The target, UPF0102 protein Hhal_2103 from Gammaproteobacteria: MMAPQTTRNDPRQRGQEAEERARAYLEGQGLQTLARNFRTRRGEIDLIMADGGVTVFVEVRRRSHPGYGGATASVDRRKRQRLSRAASAWLARHPGWARFDVVATDGHEVHWVRDAFREES

The starting binder, an antibody Fv: VH: QVQLVQSGAEVKKPGSSVKVSCKASGGTKRAYEIHWVRQAPGQGLEYLGYIYVELGVANYNEKFKGRVTITADKSTSTAYMELSSLRSEDTAVYYCARFANLTSPRGFDYWGQGTMVTVSS VL: DVVMTQSPLSLPVTLGQPASISCRSSQSLLLPKGDTLLYWFQQRPGQSPRRLIYKVSNRDSGVPDRFSGSGSGTDFTLKISRVEAEDVGVYYCMQGYEFPLTFGQGTKLEIK

A model of the two together, with the target as the first chain:
């Protein structure tokens, strides 16, 4: 009998692994984990971190495409709304200065886009 | 370069509301934070709250007990601060200010010209 | 809330003489990454505030080098090595470490 193989290929497990890799990377960069998988009825946030006094809301994306288009792609409108709703719910109970980051990972490398929604000039 | 232009002075009666606008121009194309600070005559600076414009996420100084609402219209690059249930103590100059670089926070780099709000019977 | 306490609140100075303004926070403003989120603003008579110094000691663009900031932890100082007439105004420290942002009471600098 082969070892159970479905666990490693489970999309939910792969998503959880990507989130933990992103969390560990960010803690290695000096951020502090405040929450994981924060959900409300109308939105969700993959990770909530502290960078000192700044509350950092993090969207984690899984990269499986060999090209570099994924790291530079904007988060779509529906995801922005869900992120916004969940961030607002968090801040109502945990007042704070907000920043929004994106972390993309392919299982080996981490690409961190700080302040992903700020204008570039 | 970047300019923040606020709406004109207002005279209000106690119990009413005021809505001050802050239009950003020059060099601002995407996400930024607009913060609101007030100054009563002859007194110091007092912080009200902010909005992260791209996502419409706001947070408020709890001191104002939900009397303050901060919103933004991305299409016109304009932020708004509304203060309700006005009291004579709310007489002040209201400033908007842009916060520079949330990843290496450098404080308020641009300030509006201020809007005098006078609350009197 | 972090309380920011300035002294003196009124600072009359003779032209050409140095000036020093103290700011104390009720808790450390030091981030784990090493930045200290303490800022100084200048407000000239009839004007909006202007950023003078960010993160304790970094002068903003266009700020004369006679202005310097120093300090660590909870104790901070703004110094003007030689006061000029254009320096008249009120000086505020601000912390950016914890929401809500808070300011010192202000120090009114006047030429005597």

The site combined a helix, running through target R80, S84, A87 and L91, with the P95–G96–W97 loop, the strand carrying F100, and the C-terminal stretch from R114 to S121. CDR-H2 lay against the helix and target F100 and F117, both antibody chains surrounded target W97, and CDR-H1 met the tail. All structures and binding outcomes here came from computation, not from measurement. Residues are numbered sequentially along each chain, not by an antibody scheme.

Round 1 made the swaps heavy-chain E54A + F99I. E54 had formed a salt bridge with target R80 and rested on F117, while heavy-chain F99 had leaned on target W97. Predicted binding rose, and this became the parent sequence. The alanine still reached target F117, the isoleucine had no steady contact, and light-chain F99 now met target W97. The salt bridge was evidently dispensable, though the contacts did not show which swap helped.

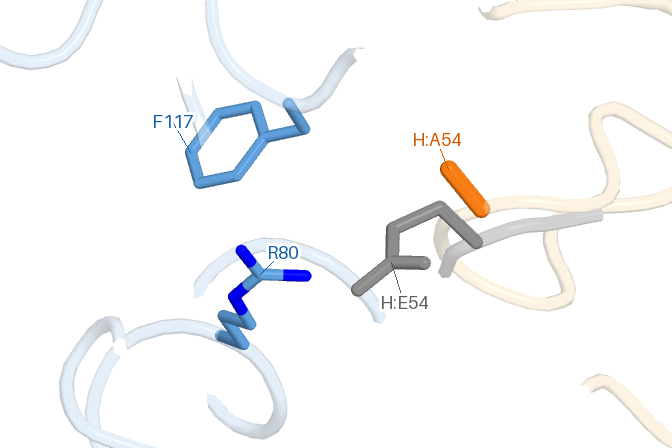
Heavy-chain E54A beside target R80 and F117, with the old side chain gray, the new one orange and target residues blue. In every panel, a dashed line is a polar contact in that particular model; only those that persist from model to model count as bonds in the text.

Round 2 tried light-chain L31T + F99V. L31 had only grazed target G52 and G53, whereas F99 had covered target P95, G96 and W97. The pair was predicted to weaken binding greatly, and the parent sequence stayed. The variant could not be placed reliably on the target. I suspect valine was too short to cover the loop as the ring had, but the threonine may have contributed.

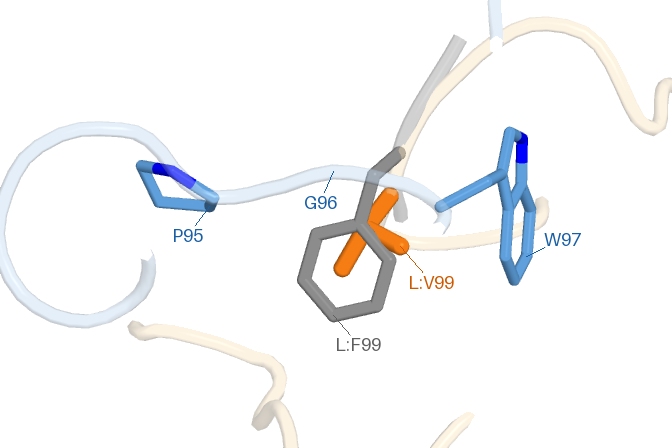
Light-chain F99V, laid onto the parent pose, with target P95, G96 and W97.

Round 3 brought heavy-chain R30Y + L55F. R30 had brushed target R118 and E119. Heavy-chain L55 had nestled among target R80, F100 and F117, its backbone hydrogen-bonded to S84. The resulting binder was expected to grip far less firmly than the parent sequence and was set aside. No dependable pose emerged; possibly a rigid phenyl ring did not fit a recess that accepted leucine.

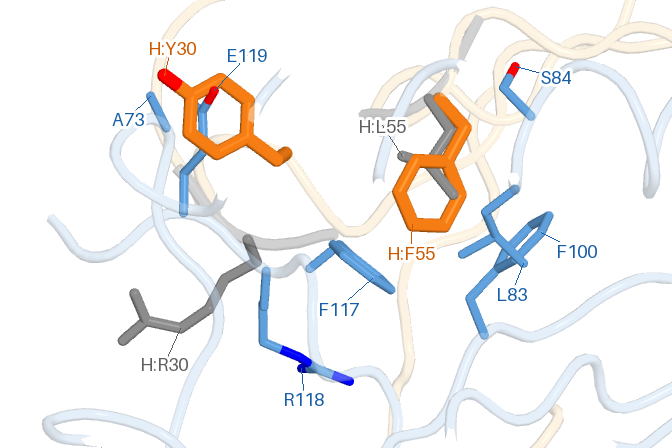
Heavy-chain R30Y + L55F on the parent pose, with target residues including S84, F100, F117, R118 and E119.

In round 4 the binder was changed by heavy-chain Y52D + L55Y. Y52 had lain against target F100 and hydrogen-bonded to D115, next to the leucine's recess. What followed for modelled binding was severe impairment, so neither swap was kept. The pose was uncertain, but a carboxylate near target D115 and a bulky phenol in the recess were both plausible liabilities.

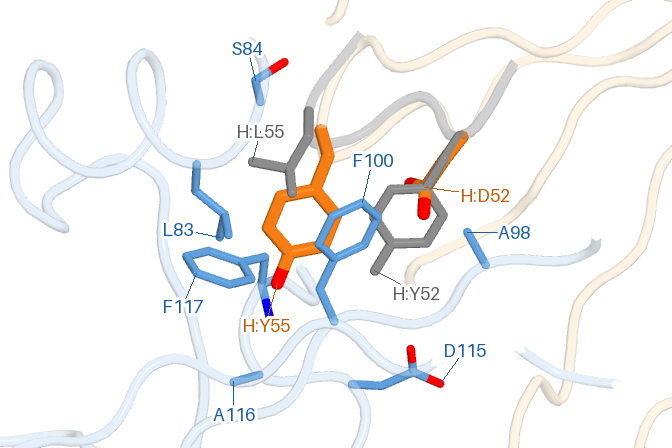
Heavy-chain Y52D + L55Y on the parent pose, near target S84, F100, D115 and F117.

Round 5 paired heavy-chain L55Y + light-chain K33Y, replacing the same leucine and a lysine salt-bridged to target D51. Swapping these in left a much weaker predicted binder, with no settled pose, and the parent sequence stood. Every aromatic replacement of the leucine had now accompanied a large loss, suggesting a size limit, although none was tested alone and this pair also removed a charge.

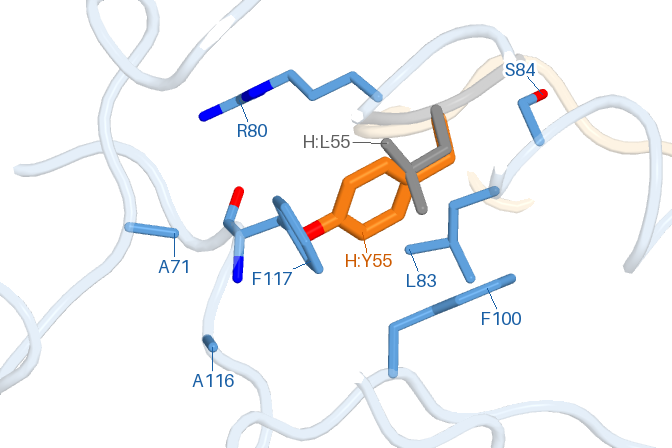
Heavy-chain L55Y overlaid on the parent pose, among target R80, L83, S84, F100 and F117.

Round 6 made a single swap, heavy-chain N59H. This CDR-H2 asparagine had touched target P95 and hydrogen-bonded to the backbone of G96. Bearing histidine, the binder was computed to bind far less strongly and was dropped. With no trustworthy pose, I can only infer that the larger ring could not reproduce the amide's bonding geometry so close to the target's main chain.

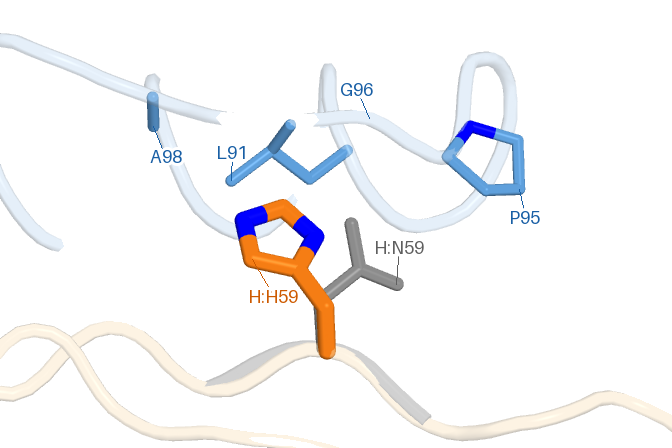
Heavy-chain N59H on the parent pose, with target L91, P95, G96 and A98.

Round 7 introduced heavy-chain H35W + Y52L. H35 had sat against target W97, and the tyrosine had linked target F100 and D115. Predicted binding dropped sharply, leaving the parent sequence in place and the variant's position unresolved. Tryptophan may have crowded the target's own indole, while leucine had no hydroxyl to offer target D115.

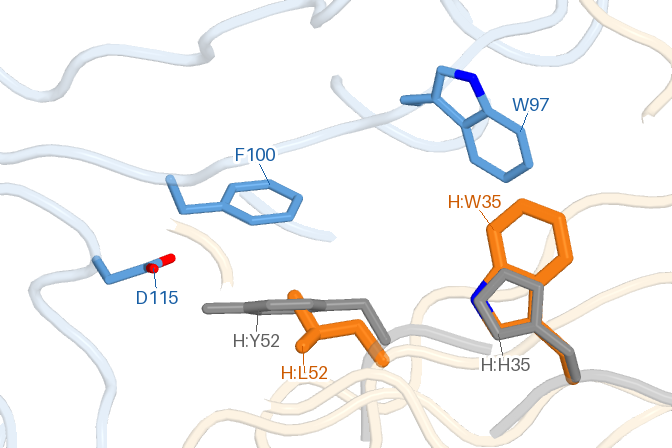
Heavy-chain H35W + Y52L laid onto the parent pose, with target W97, F100 and D115.

Round 8 tested heavy-chain R30K + light-chain F99L. The arginine had skimmed target R118 and E119, and the phenylalanine had spanned target P95 to W97. The prediction was that these swaps weakened binding greatly, and they were discarded. No reliable pose resulted. Since lysine preserved the charge at a marginal contact, I lean toward the lost ring as the cause, without proof.

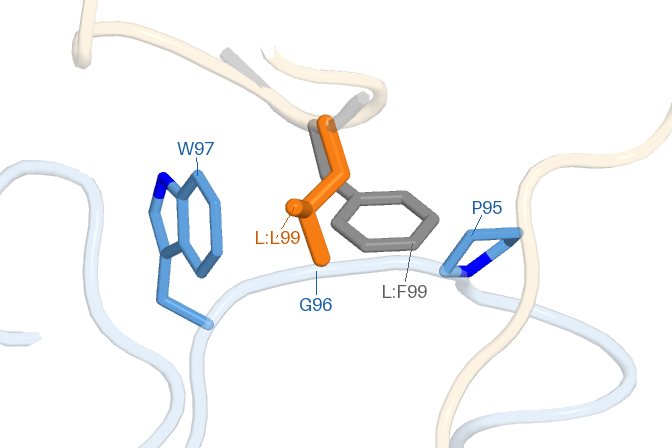
Light-chain F99L on the parent pose, against target P95, G96 and W97.

Round 9 combined heavy-chain N59L + light-chain K33H, altering the asparagine at target P95 and G96 and the lysine at target D51. This yielded a binder modelled to hold the target much less firmly, so the parent sequence remained. Its placement was unclear. A leucine side chain cannot hydrogen-bond and histidine is mostly neutral, so either swap could have cost a polar contact.

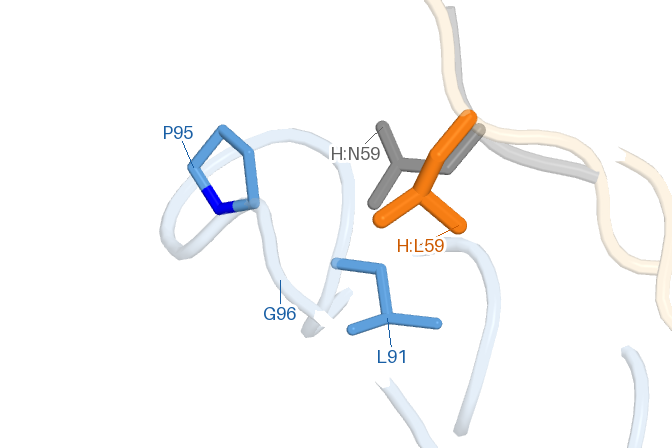
Heavy-chain N59L with target L91, P95 and G96.

Round 10 changed CDR-H3 by heavy-chain L102P, at a leucine that had rested on target D115. A large enhancement of predicted binding followed, and the variant became the parent sequence. The proline made no steady target contact itself. Elsewhere, heavy-chain Y32 now lay against target R118, heavy-chain E33 formed a salt bridge with that arginine, and heavy-chain R106 reached target W97. Proline restricts the backbone, so it probably favored a loop shape that let these residues engage.

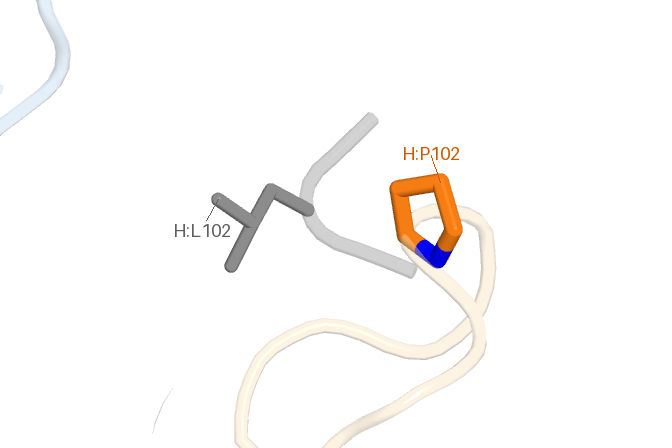
Heavy-chain L102P, with the old binder laid onto the new pose and no target residue near enough to draw.

Round 11 made heavy-chain E33Q + A54G. The glutamate had paired with target R118, and the alanine had touched target F117. These swaps left a far weaker binder in the prediction and were not retained. The pose shifted: glutamine only grazed target W97 and A98, and glycine had no steady contact. Heavy-chain P102 and T103 reached target D115 and R114, but heavy-chain Y32, V57 and R106 came away from target R118, A87 and W97, respectively. Losing the charge, the methyl group or both may have unseated the binder.

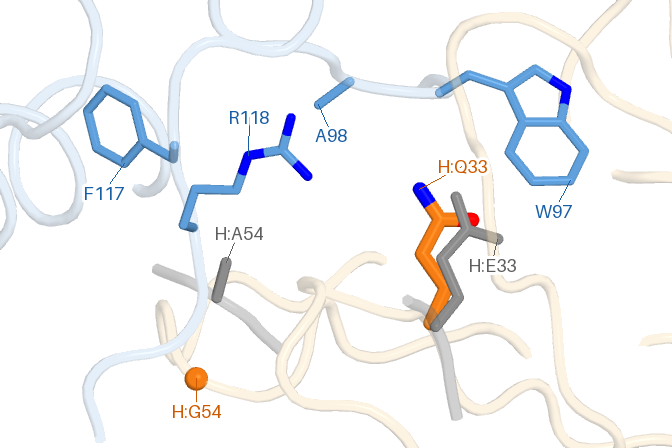
Heavy-chain E33Q + A54G with target W97, A98, F117 and R118.

Round 12 tried heavy-chain Y52Q + light-chain F99Q. The tyrosine had by now added target R118 to its contacts with F100 and D115; the phenylalanine still covered target P95 to W97. Carrying both glutamines, the binder was expected to bind much less strongly, and the parent sequence was kept. There was no convincing pose, and flexible amides were presumably poor substitutes for broad aromatic faces.

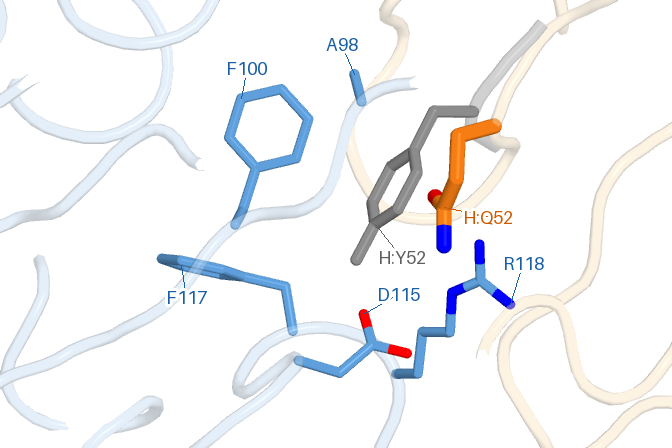
Heavy-chain Y52Q on the parent pose, with target A98, F100, D115, F117 and R118.

Round 13 brought heavy-chain A31L + G56S, in CDR-H1 and CDR-H2, where neither old residue had steadily touched the target. Computed binding rose, and both swaps entered the parent sequence. Leucine just brushed target S121, and serine target S88. Meanwhile heavy-chain R30 gained a salt bridge to target E119 and a hydrogen bond to its backbone, and heavy-chain Y32 settled against the same glutamate. The benefit looked indirect, perhaps a better seating of the tail, and could not be assigned to either swap.

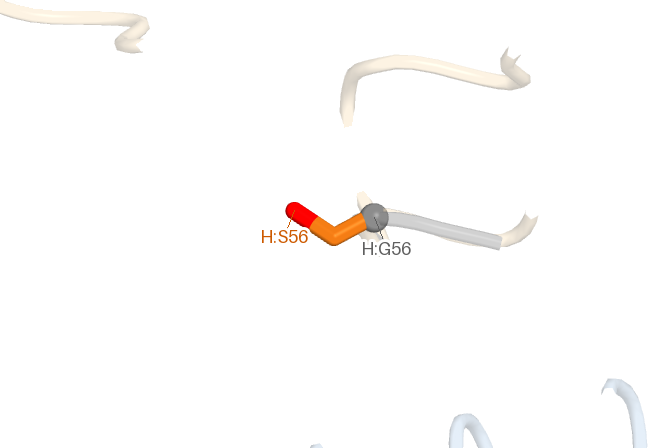
Heavy-chain G56S, with no target residue close enough to draw.

Round 14 tested heavy-chain Y32L. The tyrosine had lain along target R118 and E119, hydrogen-bonding to E119 and, through its backbone, to target S121. The swap was predicted to leave binding about unchanged and was not carried forward. Leucine preserved the packing and the backbone bond, suggesting that these mattered more than the hydroxyl. Other contacts were traded: heavy-chain A54 reached target R118, for example, while light-chain K33 lost its salt bridge to target D51.

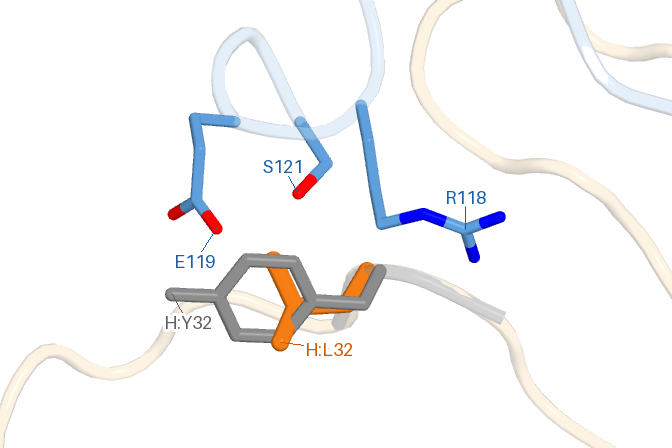
Heavy-chain Y32L with target R118, E119 and S121.

Round 15 introduced heavy-chain E33D + Y52R. Both old side chains had lain against target R118, the glutamate pairing with its charge and the tyrosine bonding to its backbone while also contacting target F100 and D115. The resulting binder had a far weaker predicted grip, so the parent sequence stayed. In a shifted pose, the arginine formed a salt bridge with target D115, but the aspartate had no steady contact, and heavy-chain R30 and Y32 lost their hydrogen bonds to the tail. Aspartate was probably too short, and the new ion pair apparently did not compensate.

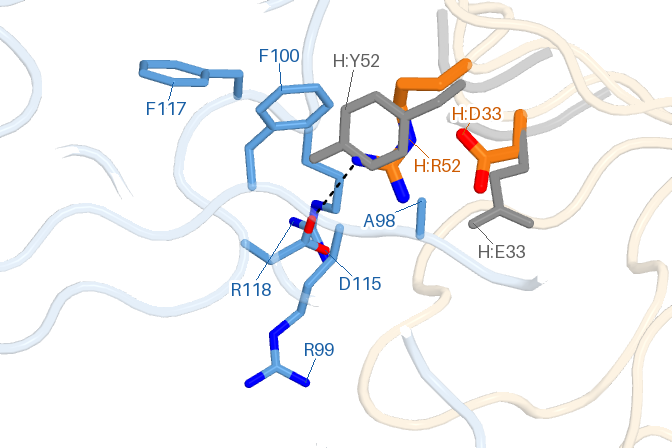
Heavy-chain E33D + Y52R with target residues including F100, D115, F117 and R118.

In round 16 the swaps were heavy-chain Y52P + light-chain Y97H. The first tyrosine had engaged target F100, D115 and R118; the second had hydrogen-bonded through its backbone to target W97. Modelled binding was badly impaired, and neither was adopted. Proline made no lasting contact and histidine only skimmed target W97. Heavy-chain V57 gained target S88, but heavy-chain Y32 let go of target E119 and S121. Removing the heavy-chain ring may have deprived the tail of support.

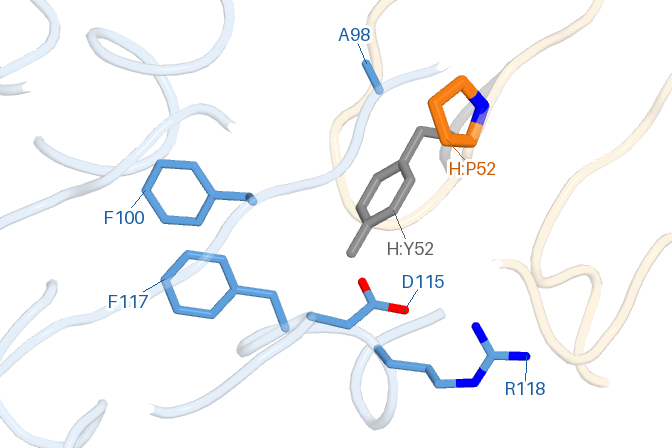
Heavy-chain Y52P with target A98, F100, D115, F117 and R118.

Round 17 made heavy-chain A54R, where alanine had fitted against target F117, E120 and S121. Swapping in arginine left a much weaker predicted binder, and the parent sequence held. The arginine formed a salt bridge with target E120 but came near the like charge of target R80, and heavy-chain R30 and Y32 lost their hydrogen bonds to the tail. Bulk and repulsion likely outweighed the added ion pair.

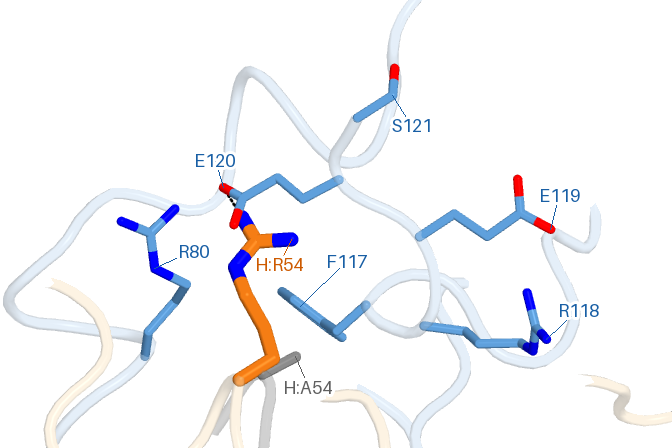
Heavy-chain A54R with target R80 and F117 through S121.

The best design overall came from round 13. It carried heavy-chain A31L + E54A + G56S + F99I + L102P and was predicted to bind far better than the start, with a confidently modelled interface.

Its sequence: VH: QVQLVQSGAEVKKPGSSVKVSCKASGGTKRLYEIHWVRQAPGQGLEYLGYIYVALSVANYNEKFKGRVTITADKSTSTAYMELSSLRSEDTAVYYCARIANPTSPRGFDYWGQGTMVTVSS VL: DVVMTQSPLSLPVTLGQPASISCRSSQSLLLPKGDTLLYWFQQRPGQSPRRLIYKVSNRDSGVPDRFSGSGSGTDFTLKISRVEAEDVGVYYCMQGYEFPLTFGQGTKLEIK

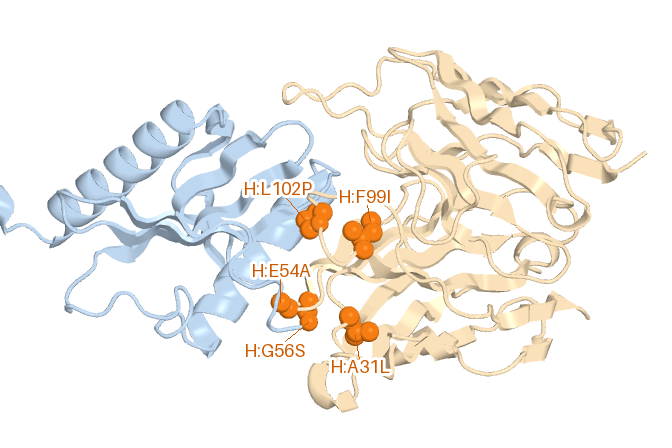
The whole final complex, target pale blue and binder pale orange, with side chains that differ from the start as orange spheres.

The predictions favored a binder that held the target's hydrophobic patch, tryptophan loop and tail together. At target F100 and F117, that meant tyrosine at heavy-chain 52, also bonding to target D115, leucine at heavy-chain 55 and a small alanine at heavy-chain 54. At target P95 to W97, it meant a compact amide at heavy-chain 59 and an aromatic ring at light-chain 99, with heavy-chain H35, Y50 and R106 around the indole. Along the tail, it meant glutamate at heavy-chain 33 for target R118, arginine at heavy-chain 30 for target E119, and either tyrosine or leucine at heavy-chain 32. The clearest single gain was proline at heavy-chain 102, which seemed to act through loop shape.

The predictions disfavored arginine at heavy-chain 54 and histidine at heavy-chain 59. On the weaker evidence of paired swaps, they also argued against aromatics at heavy-chain 55, shortening or neutralizing heavy-chain E33, and giving up the rings of heavy-chain Y52 and light-chain F99.